A nanobody against a Bacillus WYL domain protein, mutation by mutation

The starting design was a 120-residue nanobody (VHH) that the model could not seat with confidence on its target, a WYL domain-containing protein from an unclassified Bacillus. All structures and binding outcomes here were predicted by computer, not measured.

Target sequence, possibly one domain of the protein: MNSTLLRSLKEDSLLEIIYLSEKGQVSQRRIQVLDLTEEYVRAYCFLRKTNRTFKISNILSCRISSQRYKYSG

Starting nanobody: QVQLQESGGGLVQPGGSLRLSCTASESDSIFYSRGWYRQISGKERELVARINRAGSYTDYSDSVKGRFTITRDNTKNTVYLQMNSLKRGDTAVYYCNARAIRGNERVPIWGQGTQVTVSS

Residues are numbered sequentially along each chain, not by an antibody scheme. Each design was made from the running best and compared with it. Mutated residues are always the binder's, and CDR1, CDR2 and CDR3 are its binding loops.

Design 1. The mutation was Ile101 to Leu, in CDR3, where the unsettled starting pose gave the isoleucine no known partners. The model expected binding to hold. The variant had no reliable pose either. Leucine keeps the size and hydrophobicity of isoleucine and only moves its branch, which was probably too small a change to matter.

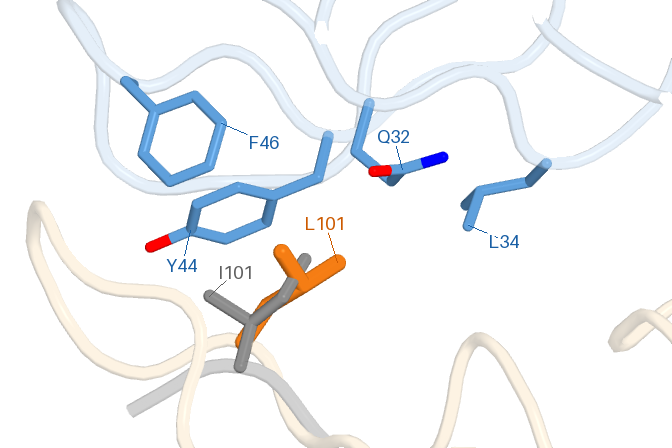
Ile101 to Leu near target Gln32, Leu34, Tyr44 and Phe46, with the old side chain gray, the new one orange and the target's residues blue. In every panel, a dashed line is a polar contact in that particular model; some don't hold up in repeat predictions, and the text doesn't count them.

Design 2. Arg99 to His and Asn104 to Ile changed two CDR3 residues with no established contacts. The predicted grip on the target neither tightened nor loosened. The pair gave up a positive charge and replaced an amide with a hydrocarbon, but the pose remained uncertain and neither effect could be read separately.

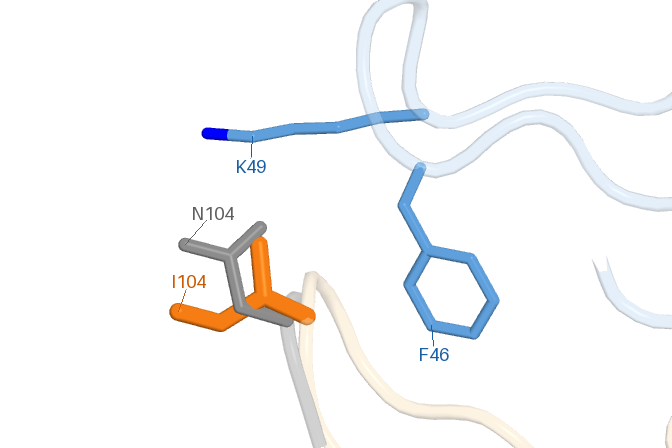
Asn104 to Ile, with target Phe46 and Lys49.

Design 3. Glu105 to Tyr replaced a CDR3 acid whose partners were unknown. Predicted binding held, and the starting design remained the running best. The new ring lay against target Tyr71. Aromatic rings often pair well, but this contact apparently added too little to count.

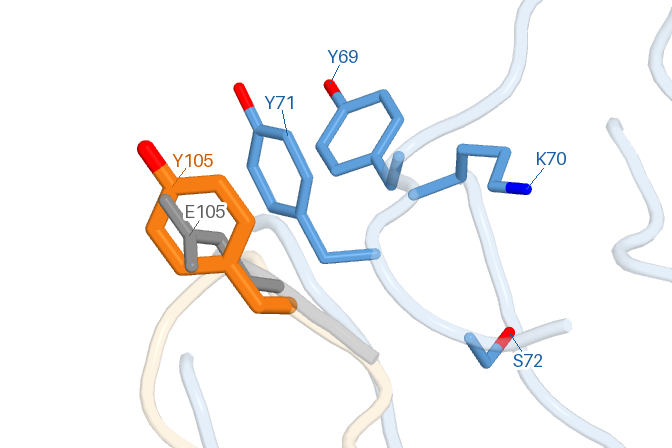
Glu105 to Tyr, with target Tyr69, Lys70, Tyr71 and Ser72.

Design 4. Arg53 to Thr shortened and neutralized a CDR2 residue with no defined contacts. The model expected binding to stay about level. Threonine found no dependable placement, suggesting that removing the long, charged side chain was not enough to seat the nanobody.

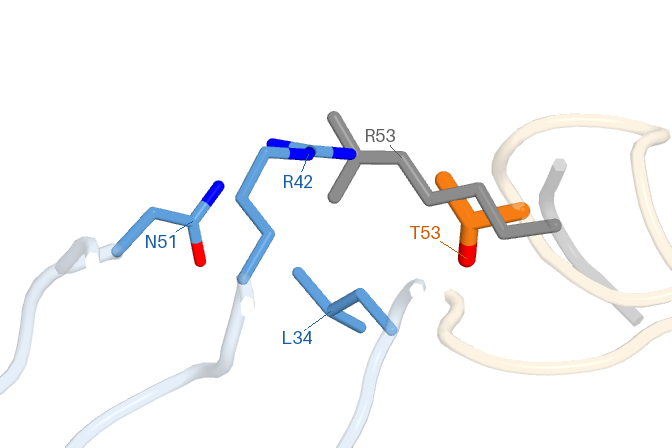
Arg53 to Thr, with target Leu34, Arg42 and Asn51.

Design 5. Ser56 to Gly in CDR2 came with Ile101 to Asp in CDR3, and neither original residue had known partners. The modelled grip loosened. The pose was still unresolved, so contacts offered no explanation. Leucine had been tolerated at 101, and a charge there may have been less welcome, but losing the serine hydroxyl could equally have been responsible.

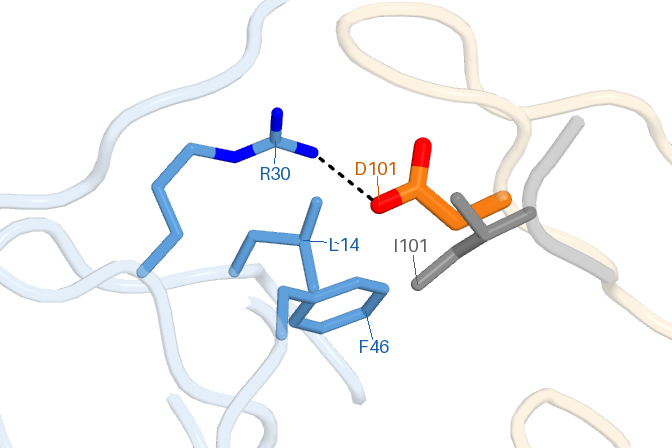
Ile101 to Asp, with the old binder laid onto the new pose near target Leu14, Arg30 and Phe46.

Design 6. Arg50 to Glu reversed a charge in CDR2, while Asn104 to Lys added one in CDR3, both at positions without assigned contacts. Binding was predicted to worsen. No trustworthy pose emerged. Charged residues are costly to bury without opposite partners, but whether either paid that cost was unclear.

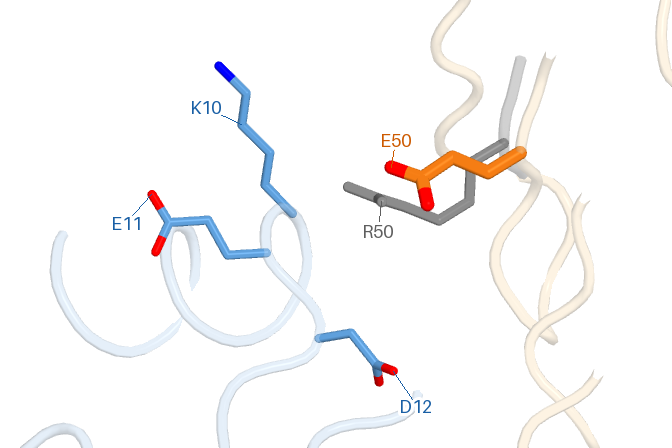
Arg50 to Glu, with target Lys10, Glu11 and Asp12.

Design 7. Ile101 to Val trimmed one carbon from this CDR3 residue, still without known partners. The model expected no real change in binding, and the pose stayed uncertain. Together with the leucine variant, this suggested that similar aliphatic side chains were interchangeable here in the starting design.

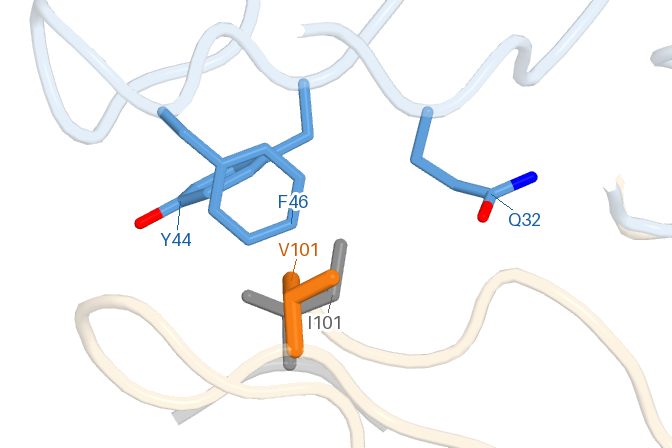
Ile101 to Val, with target Gln32, Tyr44 and Phe46.

Design 8. Asn52 to Asp in CDR2 was paired with Arg99 to His in CDR3, again with no established contacts for either. The predicted hold on the target weakened. Both mutations made the binder less positive, and aspartate lacks asparagine's hydrogen-bond donor, but without a firm pose the cause remained open.

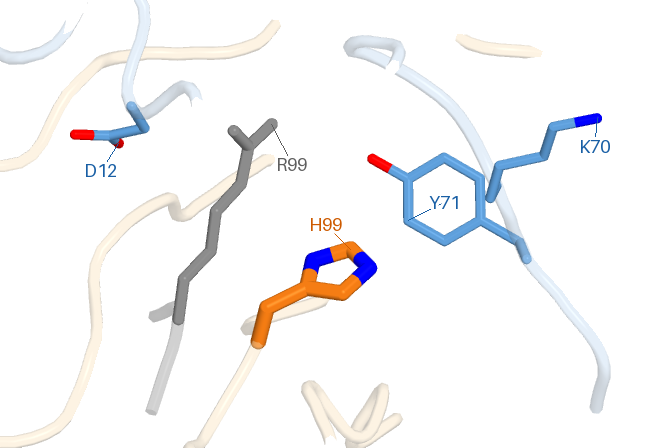
Arg99 to His, with target Asp12, Lys70 and Tyr71.

Design 9. Arg50 to Ser put a small, neutral residue in place of a CDR2 arginine with no defined partners. Computed binding held. The variant was also unplaced, so the arginine seemed dispensable at this stage, although that said little about its value in a seated binder.

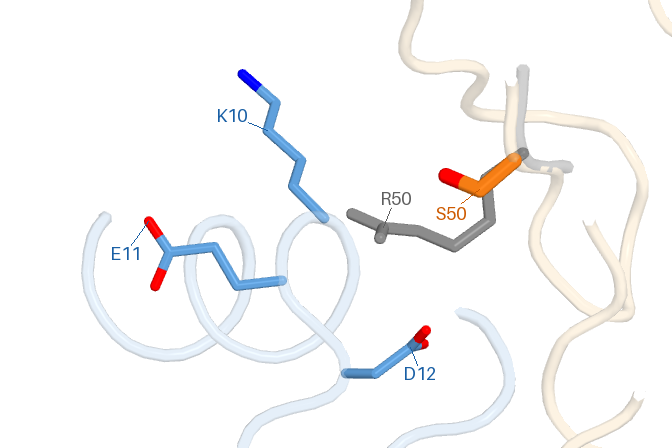
Arg50 to Ser, with target Lys10, Glu11 and Asp12.

Design 10. Arg53 to Asn returned to CDR2, where the arginine had no assigned contacts. The model expected binding to rise, and this became the running best. The nanobody now had a defined pose, with Asn53 resting against target Leu34 and hydrogen bonding to target Arg42. The old arginine may have repelled Arg42, but threonine had also removed that charge without benefit. The reach and hydrogen-bonding geometry of the amide probably made the difference.

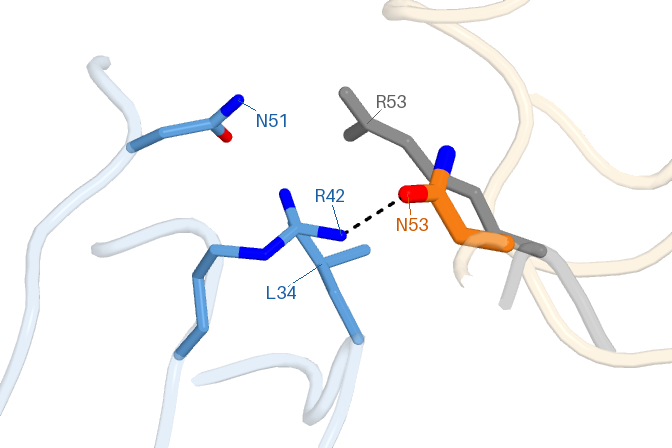
Arg53 to Asn, with target Leu34, Arg42 and Asn51.

Design 11. Asn52 to Ile and Arg106 to Ser were made together. In CDR2, Asn52 had touched target Leu9 and hydrogen bonded to the backbone of target Leu34. In CDR3, Arg106 had lain against target Leu14 and hydrogen bonded to target Gln32 and the Asp12 backbone. The modelled grip loosened sharply, and the defined pose disappeared. Isoleucine's side chain cannot hydrogen bond and serine has little reach, so either mutation could have removed an anchor.

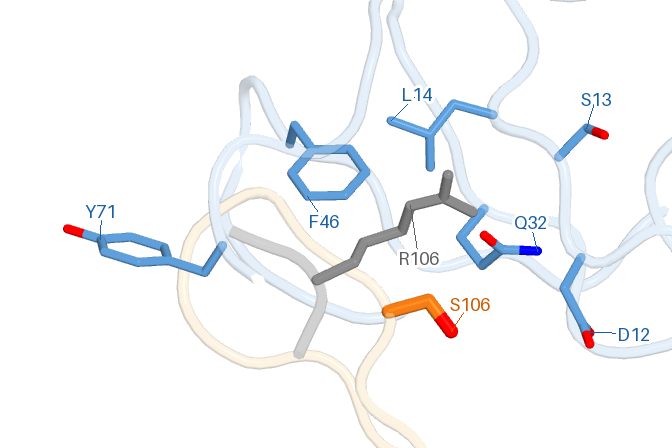
Arg106 to Ser, with target Asp12, Ser13, Leu14, Gln32, Phe46 and Tyr71.

Design 12. Arg50 to Trp in CDR2 accompanied Ile101 to Leu in CDR3. Arg50 had hydrogen bonded to the backbone of target Lys10, and Ile101 had nestled against target Gln32, Tyr44 and Phe46. Predicted binding worsened, and the pose became uncertain. A rigid indole may have fitted poorly where the flexible arginine reached the backbone. Leucine could also have contributed, since its earlier harmlessness came in a binder that had no settled pose.

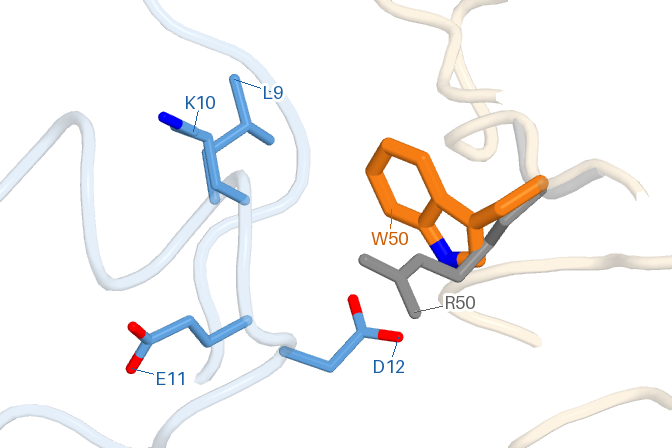
Arg50 to Trp, with the variant laid onto the earlier design's pose near target Leu9, Lys10, Glu11 and Asp12.

Design 13. Tyr32 to Val changed a CDR1 residue whose ring had rested on target Asp12 and Gln32. The model expected binding to rise greatly, making this the running best, with Asn53 retained. Val32 kept both partners and also reached target Leu34. Elsewhere, binder Ile30 settled against target Leu34 and Tyr44, and binder Asn104 gained a hydrogen bond to Tyr44. The bulky ring had probably kept the loops from seating closely on the target's strands.

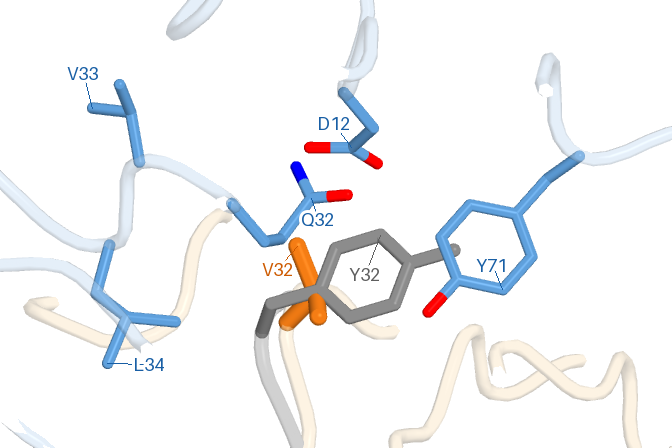
Tyr32 to Val, with target Asp12, Gln32, Val33, Leu34 and Tyr71.

Design 14. Val107 to Tyr enlarged a CDR3 residue that had only brushed target Tyr71. The predicted grip slackened. The tyrosine merely grazed target Tyr71 and Ser72. Meanwhile, binder Asn104 lost its hydrogen bond to target Tyr44 and its hold on target Phe46, and the backbone of binder Gly103 bonded to Tyr44 instead. The larger residue seemed to disturb the loop while gaining little itself.

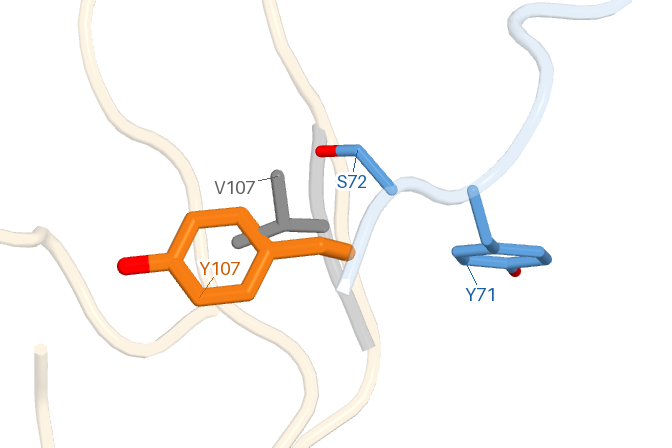
Val107 to Tyr, with target Tyr71 and Ser72.

Design 15. Asn104 to Tyr replaced a CDR3 amide that had hydrogen bonded to target Tyr44 and the Phe46 backbone while lying against Phe46 and Lys49. Computed binding worsened greatly. The ring made only glancing contact with Phe46 and Lys49, and the binder's Gly103 backbone again took over the bond to Tyr44. Despite its aromatic neighbors, this spot appeared to need a compact polar group once the binder was seated. Isoleucine and lysine had been tried only alongside other mutations, before there was a pose.

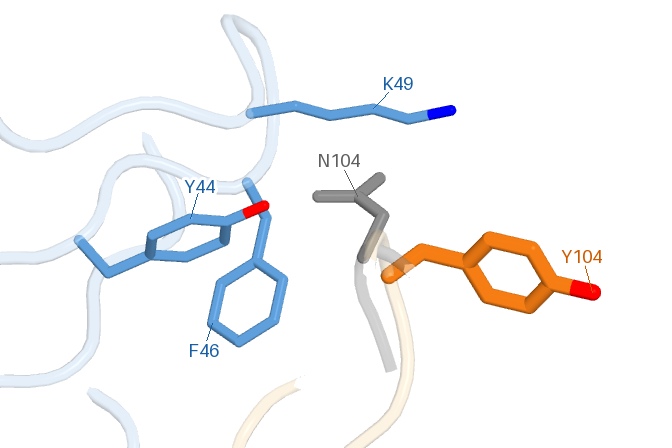
Asn104 to Tyr, with target Tyr44, Phe46 and Lys49.

Design 16. Ser56 to Gly in CDR2 was combined with Arg99 to Gly in CDR3. Ser56 had hydrogen bonded to target Asp35, while Arg99 had formed a salt bridge with target Asp12 and lain against it and Tyr71. The model expected binding to fall steeply. Neither glycine kept a lasting contact, and the pose shifted. New backbone hydrogen bonds formed to target Asp12 and Leu9, but binder Val32 and Asn52 lost target Leu34, and binder Ser33 lost its side-chain bond to Asp12. Stripping partners from both target aspartates probably let the binder slide, though each mutation's share was unknown.

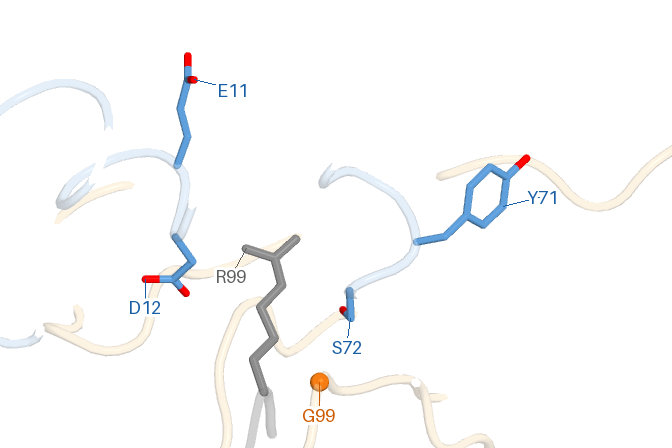
Arg99 to Gly, with target Glu11, Asp12, Tyr71 and Ser72.

Design 17. Ile30 to Glu and Ser33 to Gly both altered CDR1. Ile30 had leaned on target Leu34 and Tyr44, and Ser33 had hydrogen bonded to target Asp12. The modelled grip became much weaker. Neither replacement engaged the target steadily, and binder Val32, Asn53 and Asn104 lost contacts with target Asp12, Leu34 and Tyr44, respectively. A carboxylate suits a hydrophobic patch poorly and glycine has no hydroxyl to offer, so either could have unsettled the interface.

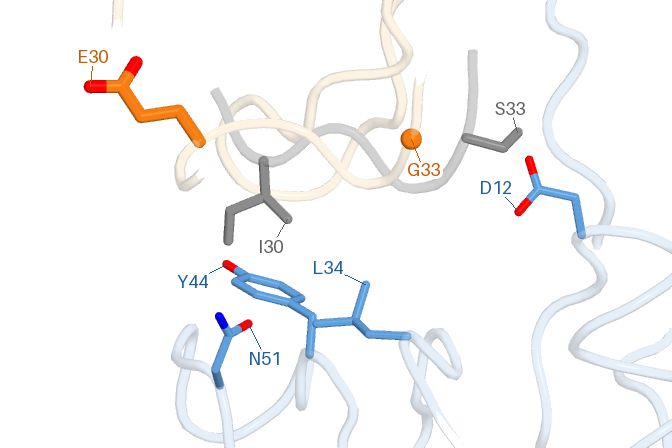
Ile30 to Glu and Ser33 to Gly, with target Asp12, Leu34, Tyr44 and Asn51.

Design 18. Ala54 to Gly in CDR2 came with Pro108 to Asp in CDR3. Ala54 had sat against target Asp35, and Pro108 had just skimmed target Tyr71. Predicted binding improved, and this became the running best. Gly54 only brushed target Leu34, Asp35 and Arg42. Asp108 lay against target Tyr69, and its backbone hydrogen bonded to those of target Lys70 and Ser72. Binder Arg106 also paired backbones with Lys70, while in the framework Gln1 bonded to target Ser72 and Trp110 met target Tyr71. Proline lacks a backbone NH, so replacing it plausibly let CDR3 pair with the target's C-terminal tail, but neither mutation was tested alone.

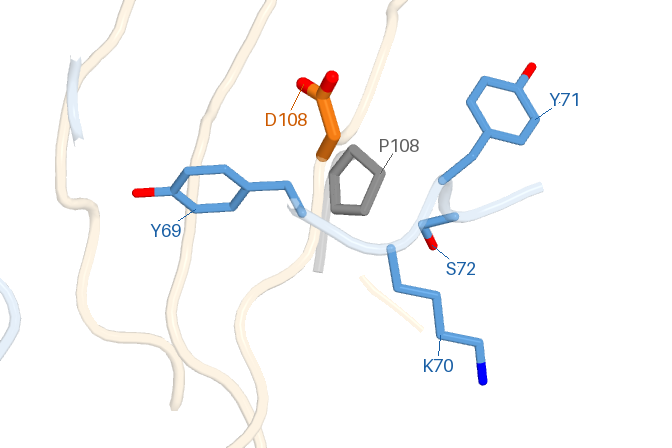
Pro108 to Asp, with target Tyr69, Lys70, Tyr71 and Ser72.

Design 18 was the overall best, carrying Tyr32 to Val, Arg53 to Asn, Ala54 to Gly and Pro108 to Asp. Its interface was confidently modelled, and its predicted binding was far better than that of the starting design.

Final nanobody: QVQLQESGGGLVQPGGSLRLSCTASESDSIFVSRGWYRQISGKERELVARINNGGSYTDYSDSVKGRFTITRDNTKNTVYLQMNSLKRGDTAVYYCNARAIRGNERVDIWGQGTQVTVSS

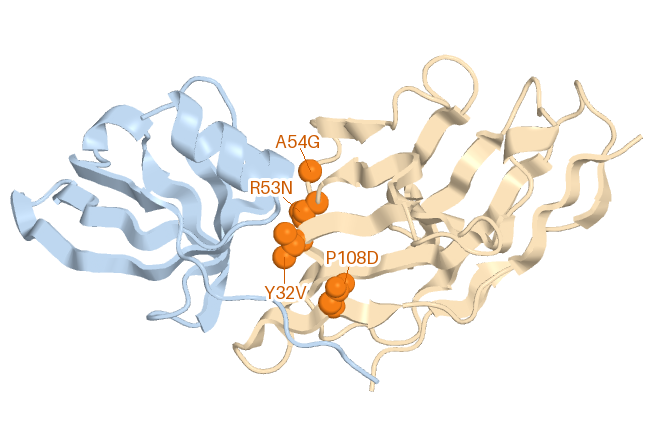
The final complex, with the target pale blue, the binder pale orange and the side chains that differ from the start as orange spheres.

The predictions favored compact hydrophobic side chains against the target's Gln32, Leu34, Tyr44 and Phe46, supplied by binder Ile30, Val32 and Ile101. Around these, they favored small polar residues on the binder: Asn53 for target Arg42, Asn104 for target Tyr44 and the Phe46 backbone, Asn52 for the target's Leu34 backbone, and Ser56 for target Asp35. Target Asp12 was a hub, taking salt bridges from binder Arg50 and Arg99, a hydrogen bond from Ser33, and one to its backbone from Arg106. The target's tail appeared to suit a CDR3 backbone free to pair with it at 106 and 108.

The single mutations gave the clearest evidence, favoring valine at 32 and asparagine at 53 and 104, and arguing against tyrosine at 32, 104 and 107. Less certainly, because the mutations came in pairs, the predictions favored avoiding proline at 108, acids at 30 and 101, and the loss of side chains that reached the target's Asp12 and Asp35.